# Tuning a nanobody against a bacterial transcriptional regulator

The surface this nanobody covers is a patch of helices and flanking loops, mixing exposed tryptophans and aliphatic side chains with several arginines. It belongs to a transcriptional regulator from the Terrabacteria group, possibly just one domain of the protein.

Target: MTTLGIKTSATATATFPELLTAEQVAELLGVSAATVSRWGALREHGADVGPPCYTLSDRVRRWDAAEVRAWLRKVRR

Starting nanobody: QVQLVESGGGLVQAGGSLRLSCAASGSISSYDEAGWYRQAPGKQRELVAAIYSNGLIIYADSVKGRFTLSRDNAKNTVYLQMNSLKPEDTAVYYCNVFGSTDYWGQGTQVTVSS

Predicted structure:
């Protein structure tokens, strides 16, 4: 089976969503959800702040849990 | 209302140092974020350094190891110590405090000549 060159692992089925809401990211990082949403808005306008996010529409943002974890390791001192 | 007063900018040669200060009219520790952003002409504003309510401090990759953010809660002041300055650090630096909304300083110019 080959579709668009994607060979998905088992994680593409029952273990997702790996995509988190602002509230879930906030809980993971110990910051406010307002902070996470603000990071998303700033990144949408080109600022390099906060973890990478997916802008699914003008008002819907999601974060990949693995990318959030990688970002946190990068910014920790 | 929160008022922010920035100081410490100026002209400095590459390799030099500056210390920026931002004094707030209210308690900085009660906000979700306090720190510094910068904007060079023709560029988007970018985070330089910020401290968050959980104690996490974040630096832009371009300034890590050269800049140090600190906070004095008794004086409601954040500081940005900028060492080993480079021409690419030239920008207007804005103090920022965020809670339910953003509060921004008026900006202080930092110019690093080669």
């Amino acid at each position: 089976m080959t579709t668009l060159g994607i060979k998905t692992s088992a994680t593409a089925t029952a273990t997702f969503p790996e995509l988190l809401t602002a509230e879930q990211v906030a809980e993971l990082l110990g910051v406010s959800a307002a902070t996470v949403s603000r990071w998303g808005a700033l990144r949408e306008h080109g600022a390099d702040v906060g973890p990478p996010c997916y802008t699914l529409s003008d008002r819907v943002r999601r974060w990949d849990a693995a990318e959030v974890r990688a970002w946190l390791r990068k910014v920790r001192r | 209302q929160v008022q922010l007063v920035e100081s410490g900018g100026g002209l400095v040669q590459a390799g030099g140092s500056l210390r920026l200060s931002c004094a707030a009219s209210g308690s900085i520790s009660s906000y979700d974020e306090a720190g510094w952003y910068r904007q060079a002409p023709g560029k988007q504003r970018e985070l330089v350094a910020a401290i968050y309510s959980n104690g996490l401090i974040i630096y832009a990759d371009s300034v890590k190891g050269r800049f140090t953010l600190s906070r004095d809660n008794a004086k409601n002041t954040v500081y940005l110590q900028m060492n080993s300055l480079k021409p690419e650090d030239t920008a207007v630096y804005y103090c920022n405090v965020f809670g339910s909304t953003d509060y921004w300083g008026q900006g202080t110019q930092v110019t690093v000549s080669s």

All structures here are computer models, and the binding outcomes are predictions drawn from them, not measurements. Numbering runs sequentially along each chain, without an antibody scheme. Each round modifies the template, meaning the best design so far. Substitutions are always in the nanobody, and the contact partners named are the target's.

## 1. Tyr52→Trp + Tyr59→Ile + Asn96→Gly

In CDR2, Tyr52 packs against target Thr35 and Trp39 and hydrogen-bonds to the latter, while Tyr59 has no steady partner. Asn96 in CDR3 hydrogen-bonds to Arg38.

When these substitutions are introduced, the predicted complex is weaker, and no reliable pose emerges. Tryptophan may crowd the site, and glycine cannot replace the asparagine's bond, but the effects can't be separated.

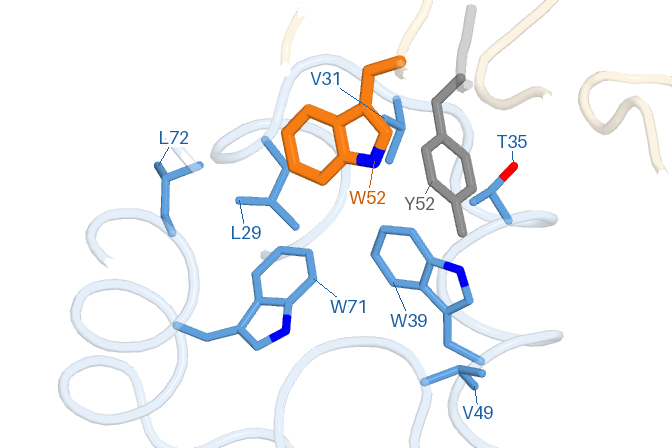
Tyr52→Trp near target Thr35 and Trp39, with the old side chain gray, the new one orange and target residues blue. Throughout, dashed lines are the polar contacts of just the one model drawn; a bond that most other predictions lack is treated as absent in the text.

## 2. Tyr59→Asp + Phe98→Ile

Tyr59 makes no lasting contact, whereas Phe98 in CDR3 rests on target Ala34 and Arg38.

For this variant, we'd expect weaker binding than the template's. Its placement is uncertain. Isoleucine lacks a flat ring to lay against the arginine, which may matter, though Asp59 could contribute too.

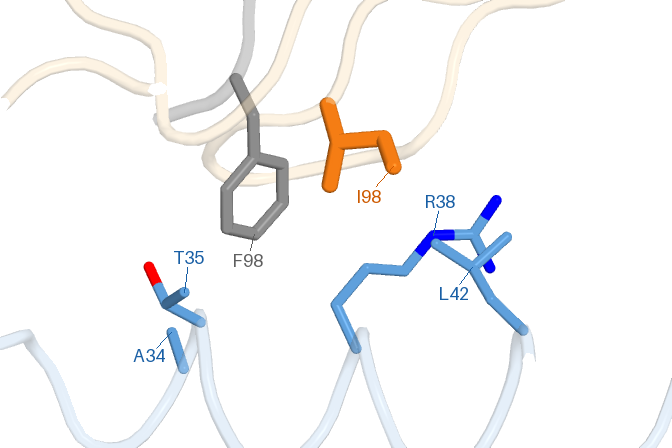
Phe98→Ile beside target Ala34, Thr35, Arg38 and Leu42.

## 3. Asp32→Trp

Asp32 in CDR1 hydrogen-bonds to the target's Ser32.

The variant's predicted affinity decreases, and the model cannot settle on a pose. As this is a lone substitution, the likely cause is trading a small hydrogen-bond acceptor for a bulky ring.

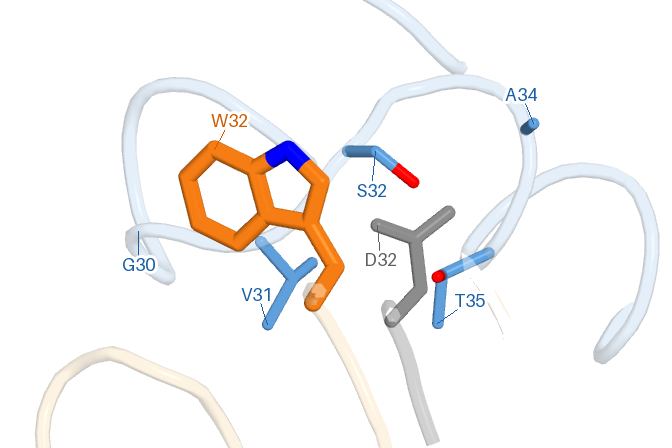
Asp32→Trp beside target Ser32, Ala34 and Thr35.

## 4. Ile57→Ser

Ile57 in CDR2 only grazes target Val75.

Introducing serine is predicted to leave binding about intact. It grazes Val75 too, and Phe98 picks up packing on Thr35. The side chain at 57 probably contributes little here, and the template keeps isoleucine.

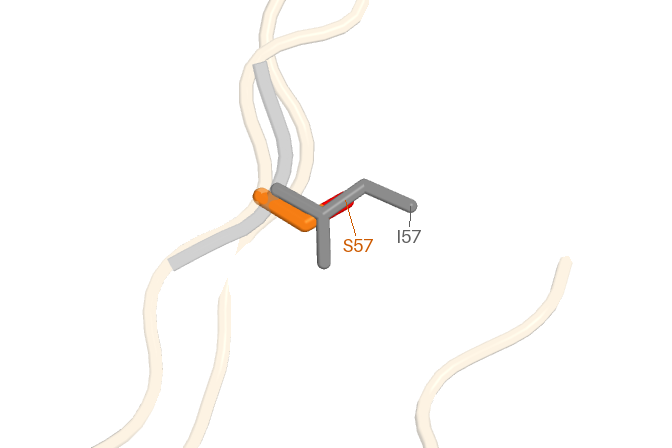
Ile57→Ser, with no target residue close enough to be drawn.

## 5. Phe98→Trp

Phe98 sits against target Ala34 and Arg38.

The computed call on tryptophan is unfavorable, with no dependable pose. Aromatic character alone is evidently not enough, and the larger indole may fit this helix face less well than a phenyl ring.

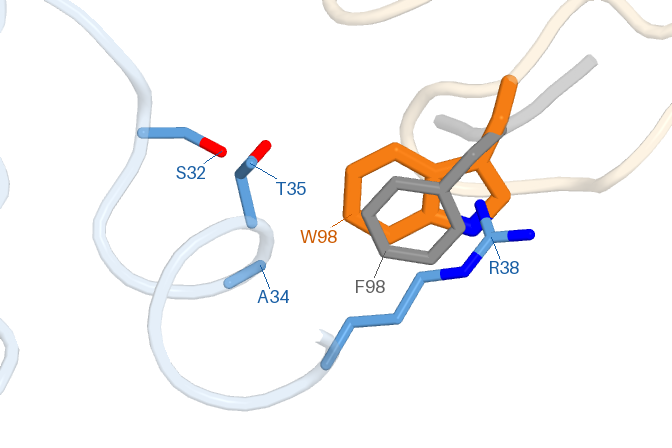
Phe98→Trp near target Ser32, Ala34, Thr35 and Arg38.

## 6. Glu33→Asp + Ser53→Gly + Phe98→His

Glu33 in CDR1 forms a salt bridge with target Arg38, which Phe98 also covers. Ser53 in CDR2 brushes Gly30.

With all three introduced, the modelled complex is weaker and its geometry unresolved. A shorter acid and a more polar ring could each disturb the grip on Arg38, while glycine may loosen CDR2.

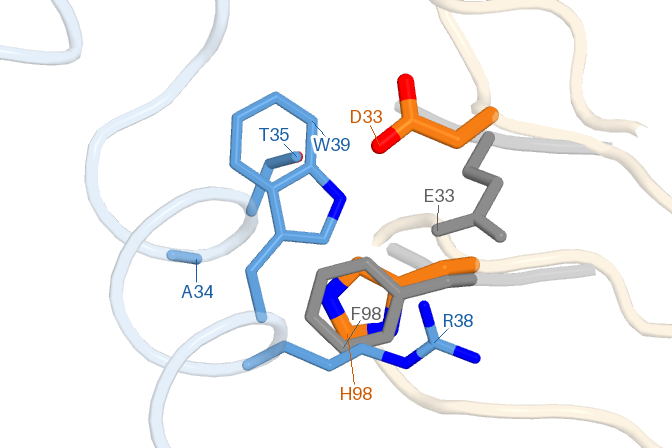
Phe98→His + Glu33→Asp, laid onto the earlier design's pose, near target Arg38 and Trp39.

## 7. Asp32→Pro + Leu56→Val + Tyr59→Phe

Asp32 bonds to target Ser32, Leu56 in CDR2 lightly touches Trp71, and Tyr59 has no regular contact.

We'd expect this variant to bind more weakly than the template, and it finds no convincing orientation. Proline removes the carboxylate and constrains the backbone, making it a plausible but unproven cause.

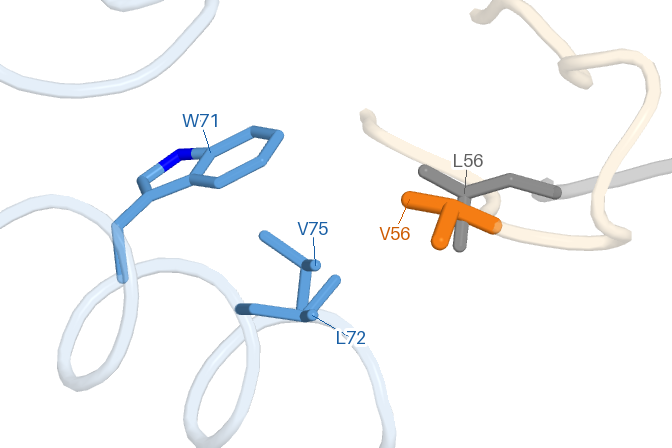
Leu56→Val near target Trp71, Leu72 and Val75.

## 8. Tyr52→Thr + Thr101→Gly

Tyr52 lies against target Thr35 and Trp39, hydrogen-bonding to the tryptophan. Thr101 in CDR3 has no steady contact.

Predicted affinity increases, and this variant becomes the template. Thr52 packs on Val31, while Gly101 stays out of contact. Nanobody Glu33 now supplies a hydrogen bond to Trp39, and framework Tyr37 gains packing on Val49 but loses its bond to Arg38. Framework Glu46 comes near target Asp48, a like-charge pairing.

The smaller residue at 52 may let CDR2 settle closer, since that loop now also engages Leu72, Val75, Arg76 and Arg77. A contribution from glycine's flexibility can't be excluded.

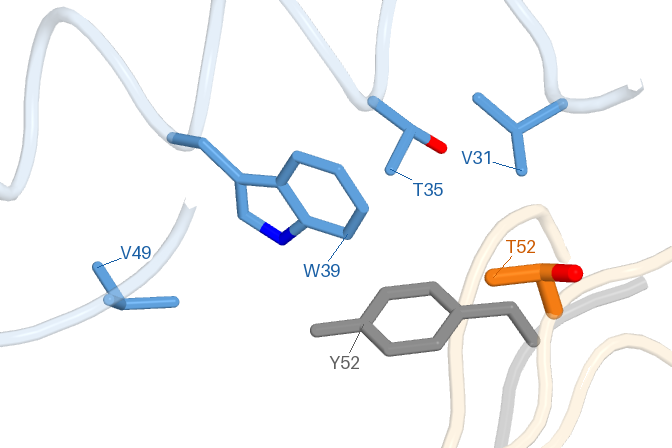
Tyr52→Thr among target Val31, Thr35, Trp39 and Val49.

## 9. Phe98→Asp

In the new template, Phe98 still packs on target Ala34 and Arg38.

Introducing aspartate is predicted to lower binding sharply, leaving no trustworthy pose. An acid beside an arginine sounds attractive, but nanobody Glu33 already pairs with Arg38. Position 98 more likely serves as a nonpolar cover.

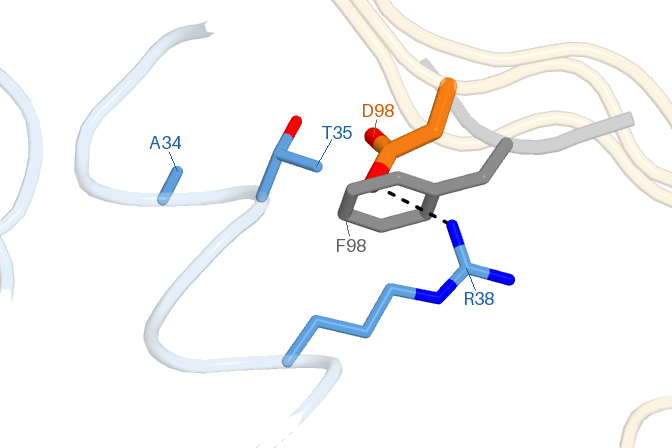
Phe98→Asp beside target Ala34, Thr35 and Arg38.

## 10. Glu33→His + Leu56→Trp

Glu33 links target Arg38 and Trp39 through a salt bridge and a hydrogen bond. Leu56 packs against Leu72 and Arg76.

The predicted verdict on this pair is strongly unfavorable, and the docking is uncertain. Histidine gives up the negative charge and tryptophan may overfill the leucine's space, so either could be responsible.

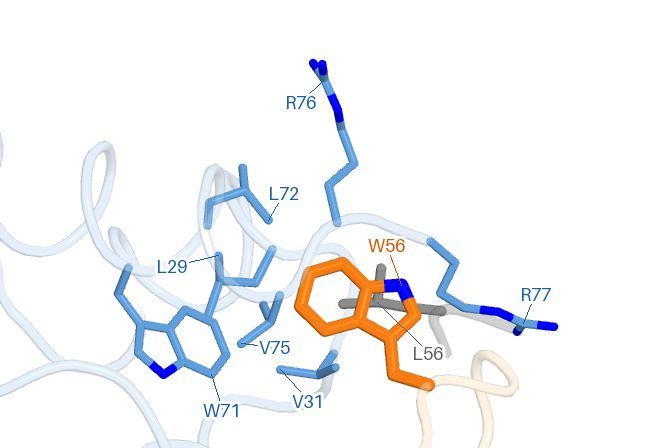
Leu56→Trp near target Trp71, Leu72, Val75 and Arg76.

## 11. Asp32→Thr + Tyr59→Glu + Asn96→Leu

Asp32 and Asn96 hydrogen-bond to target Ser32 and Arg38, respectively. Tyr59 now pairs backbone to backbone with Val75 and packs on Arg77.

When these are introduced, the predicted complex is much weaker, with no clear arrangement. Leucine's side chain cannot accept a bond from Arg38, and threonine may imitate aspartate poorly. This mixture says little about Glu59 itself.

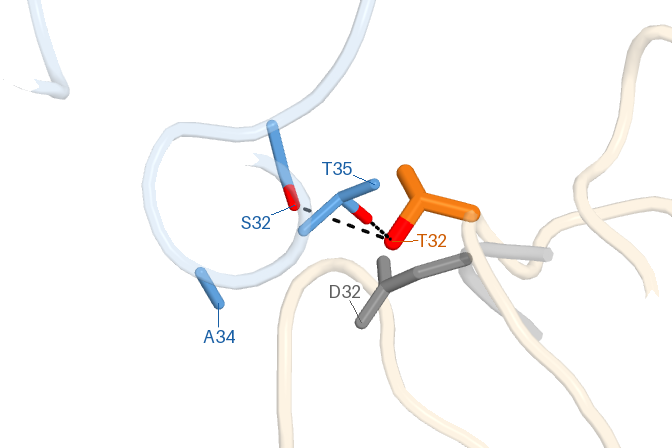
Asp32→Thr beside target Ser32, Ala34 and Thr35.

## 12. Asn54→Glu + Leu56→Val

Asn54 in CDR2 rests on target Gly30 and hydrogen-bonds to its backbone. Leu56 contacts Leu72 and Arg76.

Here we'd expect binding far weaker than the template's, and the model offers no firm pose. Glutamate lacks the amide that can donate to a backbone carbonyl, and valine may fall short of the leucine's partners.

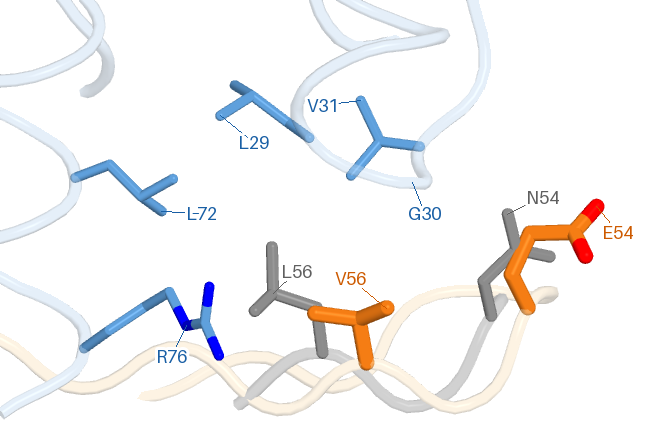
Asn54→Glu + Leu56→Val near target Gly30, Leu72 and Arg76.

## 13. Leu56→Val + Ile58→Val + Tyr59→Arg

Leu56 meets target Leu72 and Arg76, and Ile58 in CDR2 nestles against Trp39, Trp71 and Val75. Tyr59 contacts Val75 and Arg77.

Computed affinity drops steeply, and the binding mode is undefined. Two shortened side chains may leave gaps in the hydrophobic packing, while the new arginine could repel target Arg77.

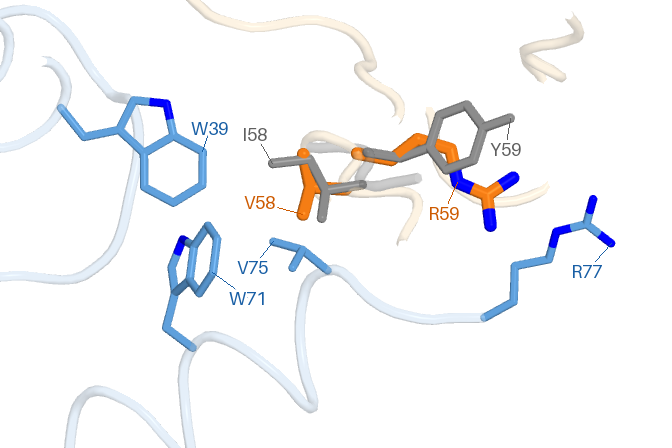
Tyr59→Arg + Ile58→Val near target Trp39, Trp71, Val75 and Arg77.

## 14. Thr52→Ala + Asn54→Asp + Leu56→Gln

Thr52 touches target Val31, Asn54 bonds to the Gly30 backbone, and Leu56 leans on Leu72 and Arg76.

Introducing this trio should, by the prediction, greatly lower binding. No pose is well supported. Each substitution removes something potentially useful: packing volume at 52, a hydrogen-bond donor at 54 and nonpolar surface at 56.

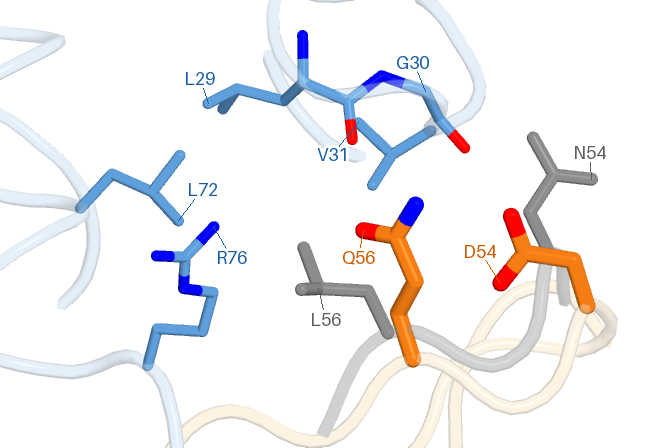
Leu56→Gln + Asn54→Asp, laid onto the earlier design's pose, near target Gly30, Leu72 and Arg76.

## 15. Ile58→Phe + Tyr59→Met + Phe98→Gln

Ile58 packs on target Trp39, Trp71 and Val75, Tyr59 on Arg77, and Phe98 on Ala34 and Arg38.

The computed call is heavily unfavorable, without a credible pose. Losing Phe98 hurt in both rounds that isolated it, so Gln98 is a reasonable suspect, and we can't judge the other two separately.

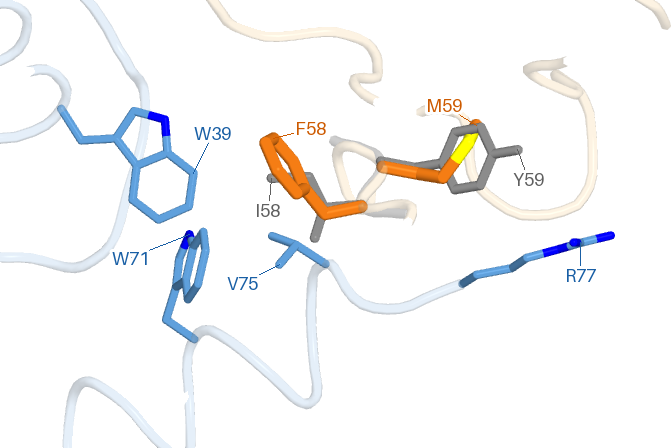
Ile58→Phe + Tyr59→Met, laid onto the earlier design's pose, near target Trp39, Trp71, Val75 and Arg77.

## 16. Asp32→Tyr + Asn96→His

Asp32 hydrogen-bonds to target Ser32, and Asn96 to Arg38.

With both introduced, the modelled complex is far weaker and cannot be placed reliably. Both new side chains can hydrogen-bond, but their rings probably don't reproduce the geometry of the compact originals.

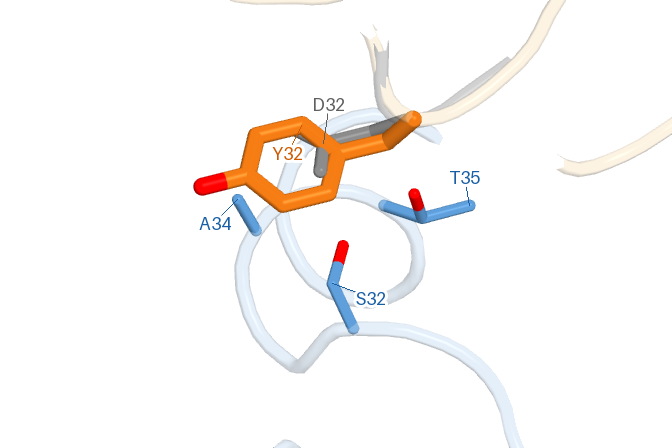
Asp32→Tyr, laid onto the earlier design's pose, near target Ser32, Ala34 and Thr35.

## 17. Glu33→Asp + Ile58→Asp + Tyr59→Leu

Glu33 engages target Arg38 and Trp39, Ile58 sits against Trp39, Trp71 and Val75, and Tyr59 meets Val75 and Arg77.

We'd expect this variant to bind much more weakly than the template, and its pose stays ambiguous. Asp33 may be too short to span both partners, and Asp58 would put a charge against a hydrophobic patch.

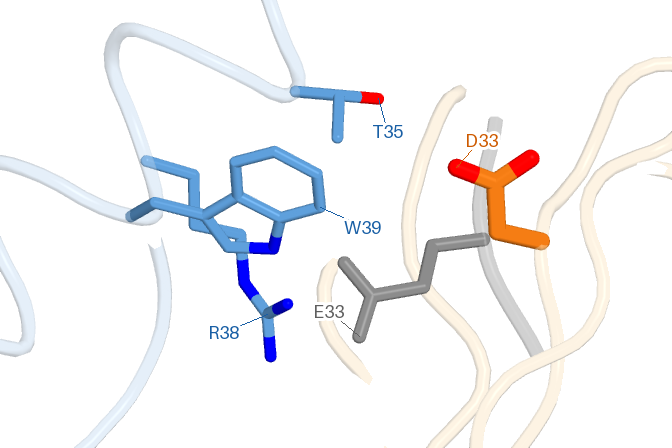
Glu33→Asp, laid onto the earlier design's pose, near target Thr35, Arg38 and Trp39.

## 18. Ile58→Tyr

Ile58 occupies the patch formed by target Trp39, Trp71 and Val75.

Predicted affinity rises, making this the template. Tyr58 keeps all three contacts, reaches Val49 and hydrogen-bonds to Trp39. A ring with a polar tip plausibly suits a site whose tryptophans offer both nonpolar faces and an NH group.

Framework Asp61 also gains a salt bridge with target Lys74. In exchange, nanobody Tyr37 loses its packing on Leu42 and Val49, and Gln44 its packing on Gly46.

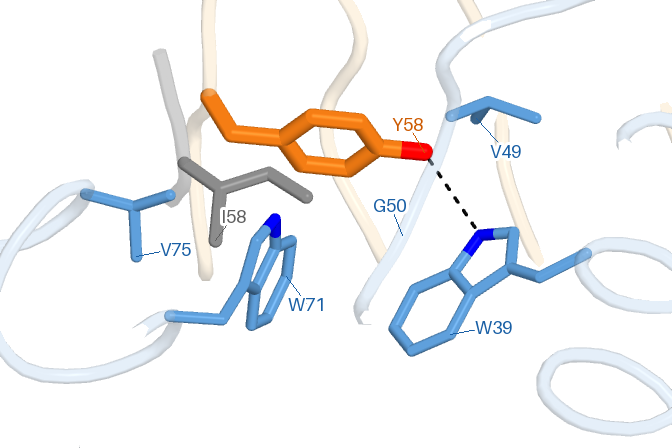
Ile58→Tyr among target Trp39, Val49, Trp71 and Val75.

## 19. Ala34→Thr + Tyr58→Ile + Tyr59→Glu

The nanobody's Ala34, in CDR1, has no steady contact, and in this template neither does Tyr59. Tyr58 bonds to target Trp39 and packs on it, Val49, Trp71 and Val75.

The predicted call is favorable, and all three substitutions are carried forward. Ile58 retains the Trp39, Trp71 and Val75 packing, while Glu59 pairs with the Val75 backbone and lies against Arg77. Framework Tyr37 regains Val49, and Gln44 packs on Gly46 and bonds to its backbone. The salt bridge from Asp61 to target Lys74 is lost.

An acid may suit the target's basic tail, although Glu59 forms no modelled salt bridge. It also appeared in round 11, so its companions probably matter. Thr34 has no steady contact, and the contacts don't explain what it might add.

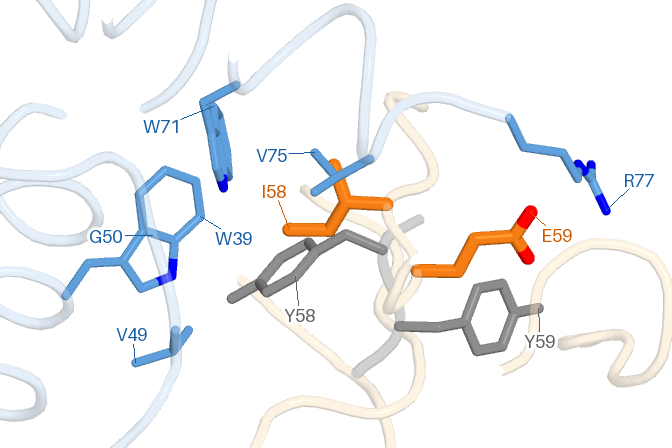
Tyr58→Ile + Tyr59→Glu near target Trp39, Trp71, Val75 and Arg77.

## What this target wants from a binder

The best design is round 19's, carrying Ala34→Thr + Tyr52→Thr + Tyr59→Glu + Thr101→Gly. It is predicted to bind far better than the starting nanobody, with moderate confidence in the modelled interface.

Final nanobody: QVQLVESGGGLVQAGGSLRLSCAASGSISSYDETGWYRQAPGKQRELVAAITSNGLIIEADSVKGRFTLSRDNAKNTVYLQMNSLKPEDTAVYYCNVFGSGDYWGQGTQVTVSS

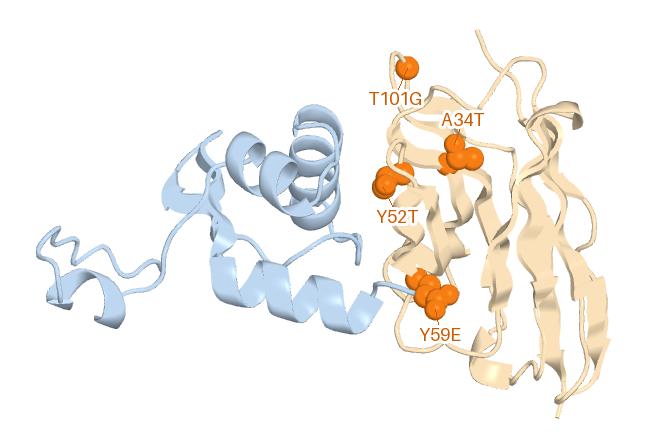
The whole final complex, with the target pale blue, the nanobody pale orange and side chains that differ from the start as orange spheres.

The predictions favor surrounding target Arg38 with acids at nanobody positions 33 and 102, an asparagine at 96 and a phenylalanine at 98. Glu33 also bonds to Trp39, and Asp32 holds target Ser32. Single substitutions give the clearest support for Phe98 and Asp32.

In CDR2, they favor a compact threonine at 52 against Val31, an amide at 54 for the Leu29 and Gly30 backbone, and leucine at 56 against Leu72 and Arg76, though these preferences come from combined substitutions. Position 58 takes isoleucine or tyrosine against Trp39, Trp71 and Val75. Positions 57 and 59 pair with the target's tail through their backbones, with glutamate at 59 in the best design. The framework adds contacts around target Leu42, Gly46, Asp48, Val49 and Lys74.

The predictions argue against bulky rings at 32 and against replacing Phe98. More tentatively, they disfavor shortening or neutralizing Glu33, changing Asn54, Leu56 or Asn96, and putting a charge into the hydrophobic patch at 58.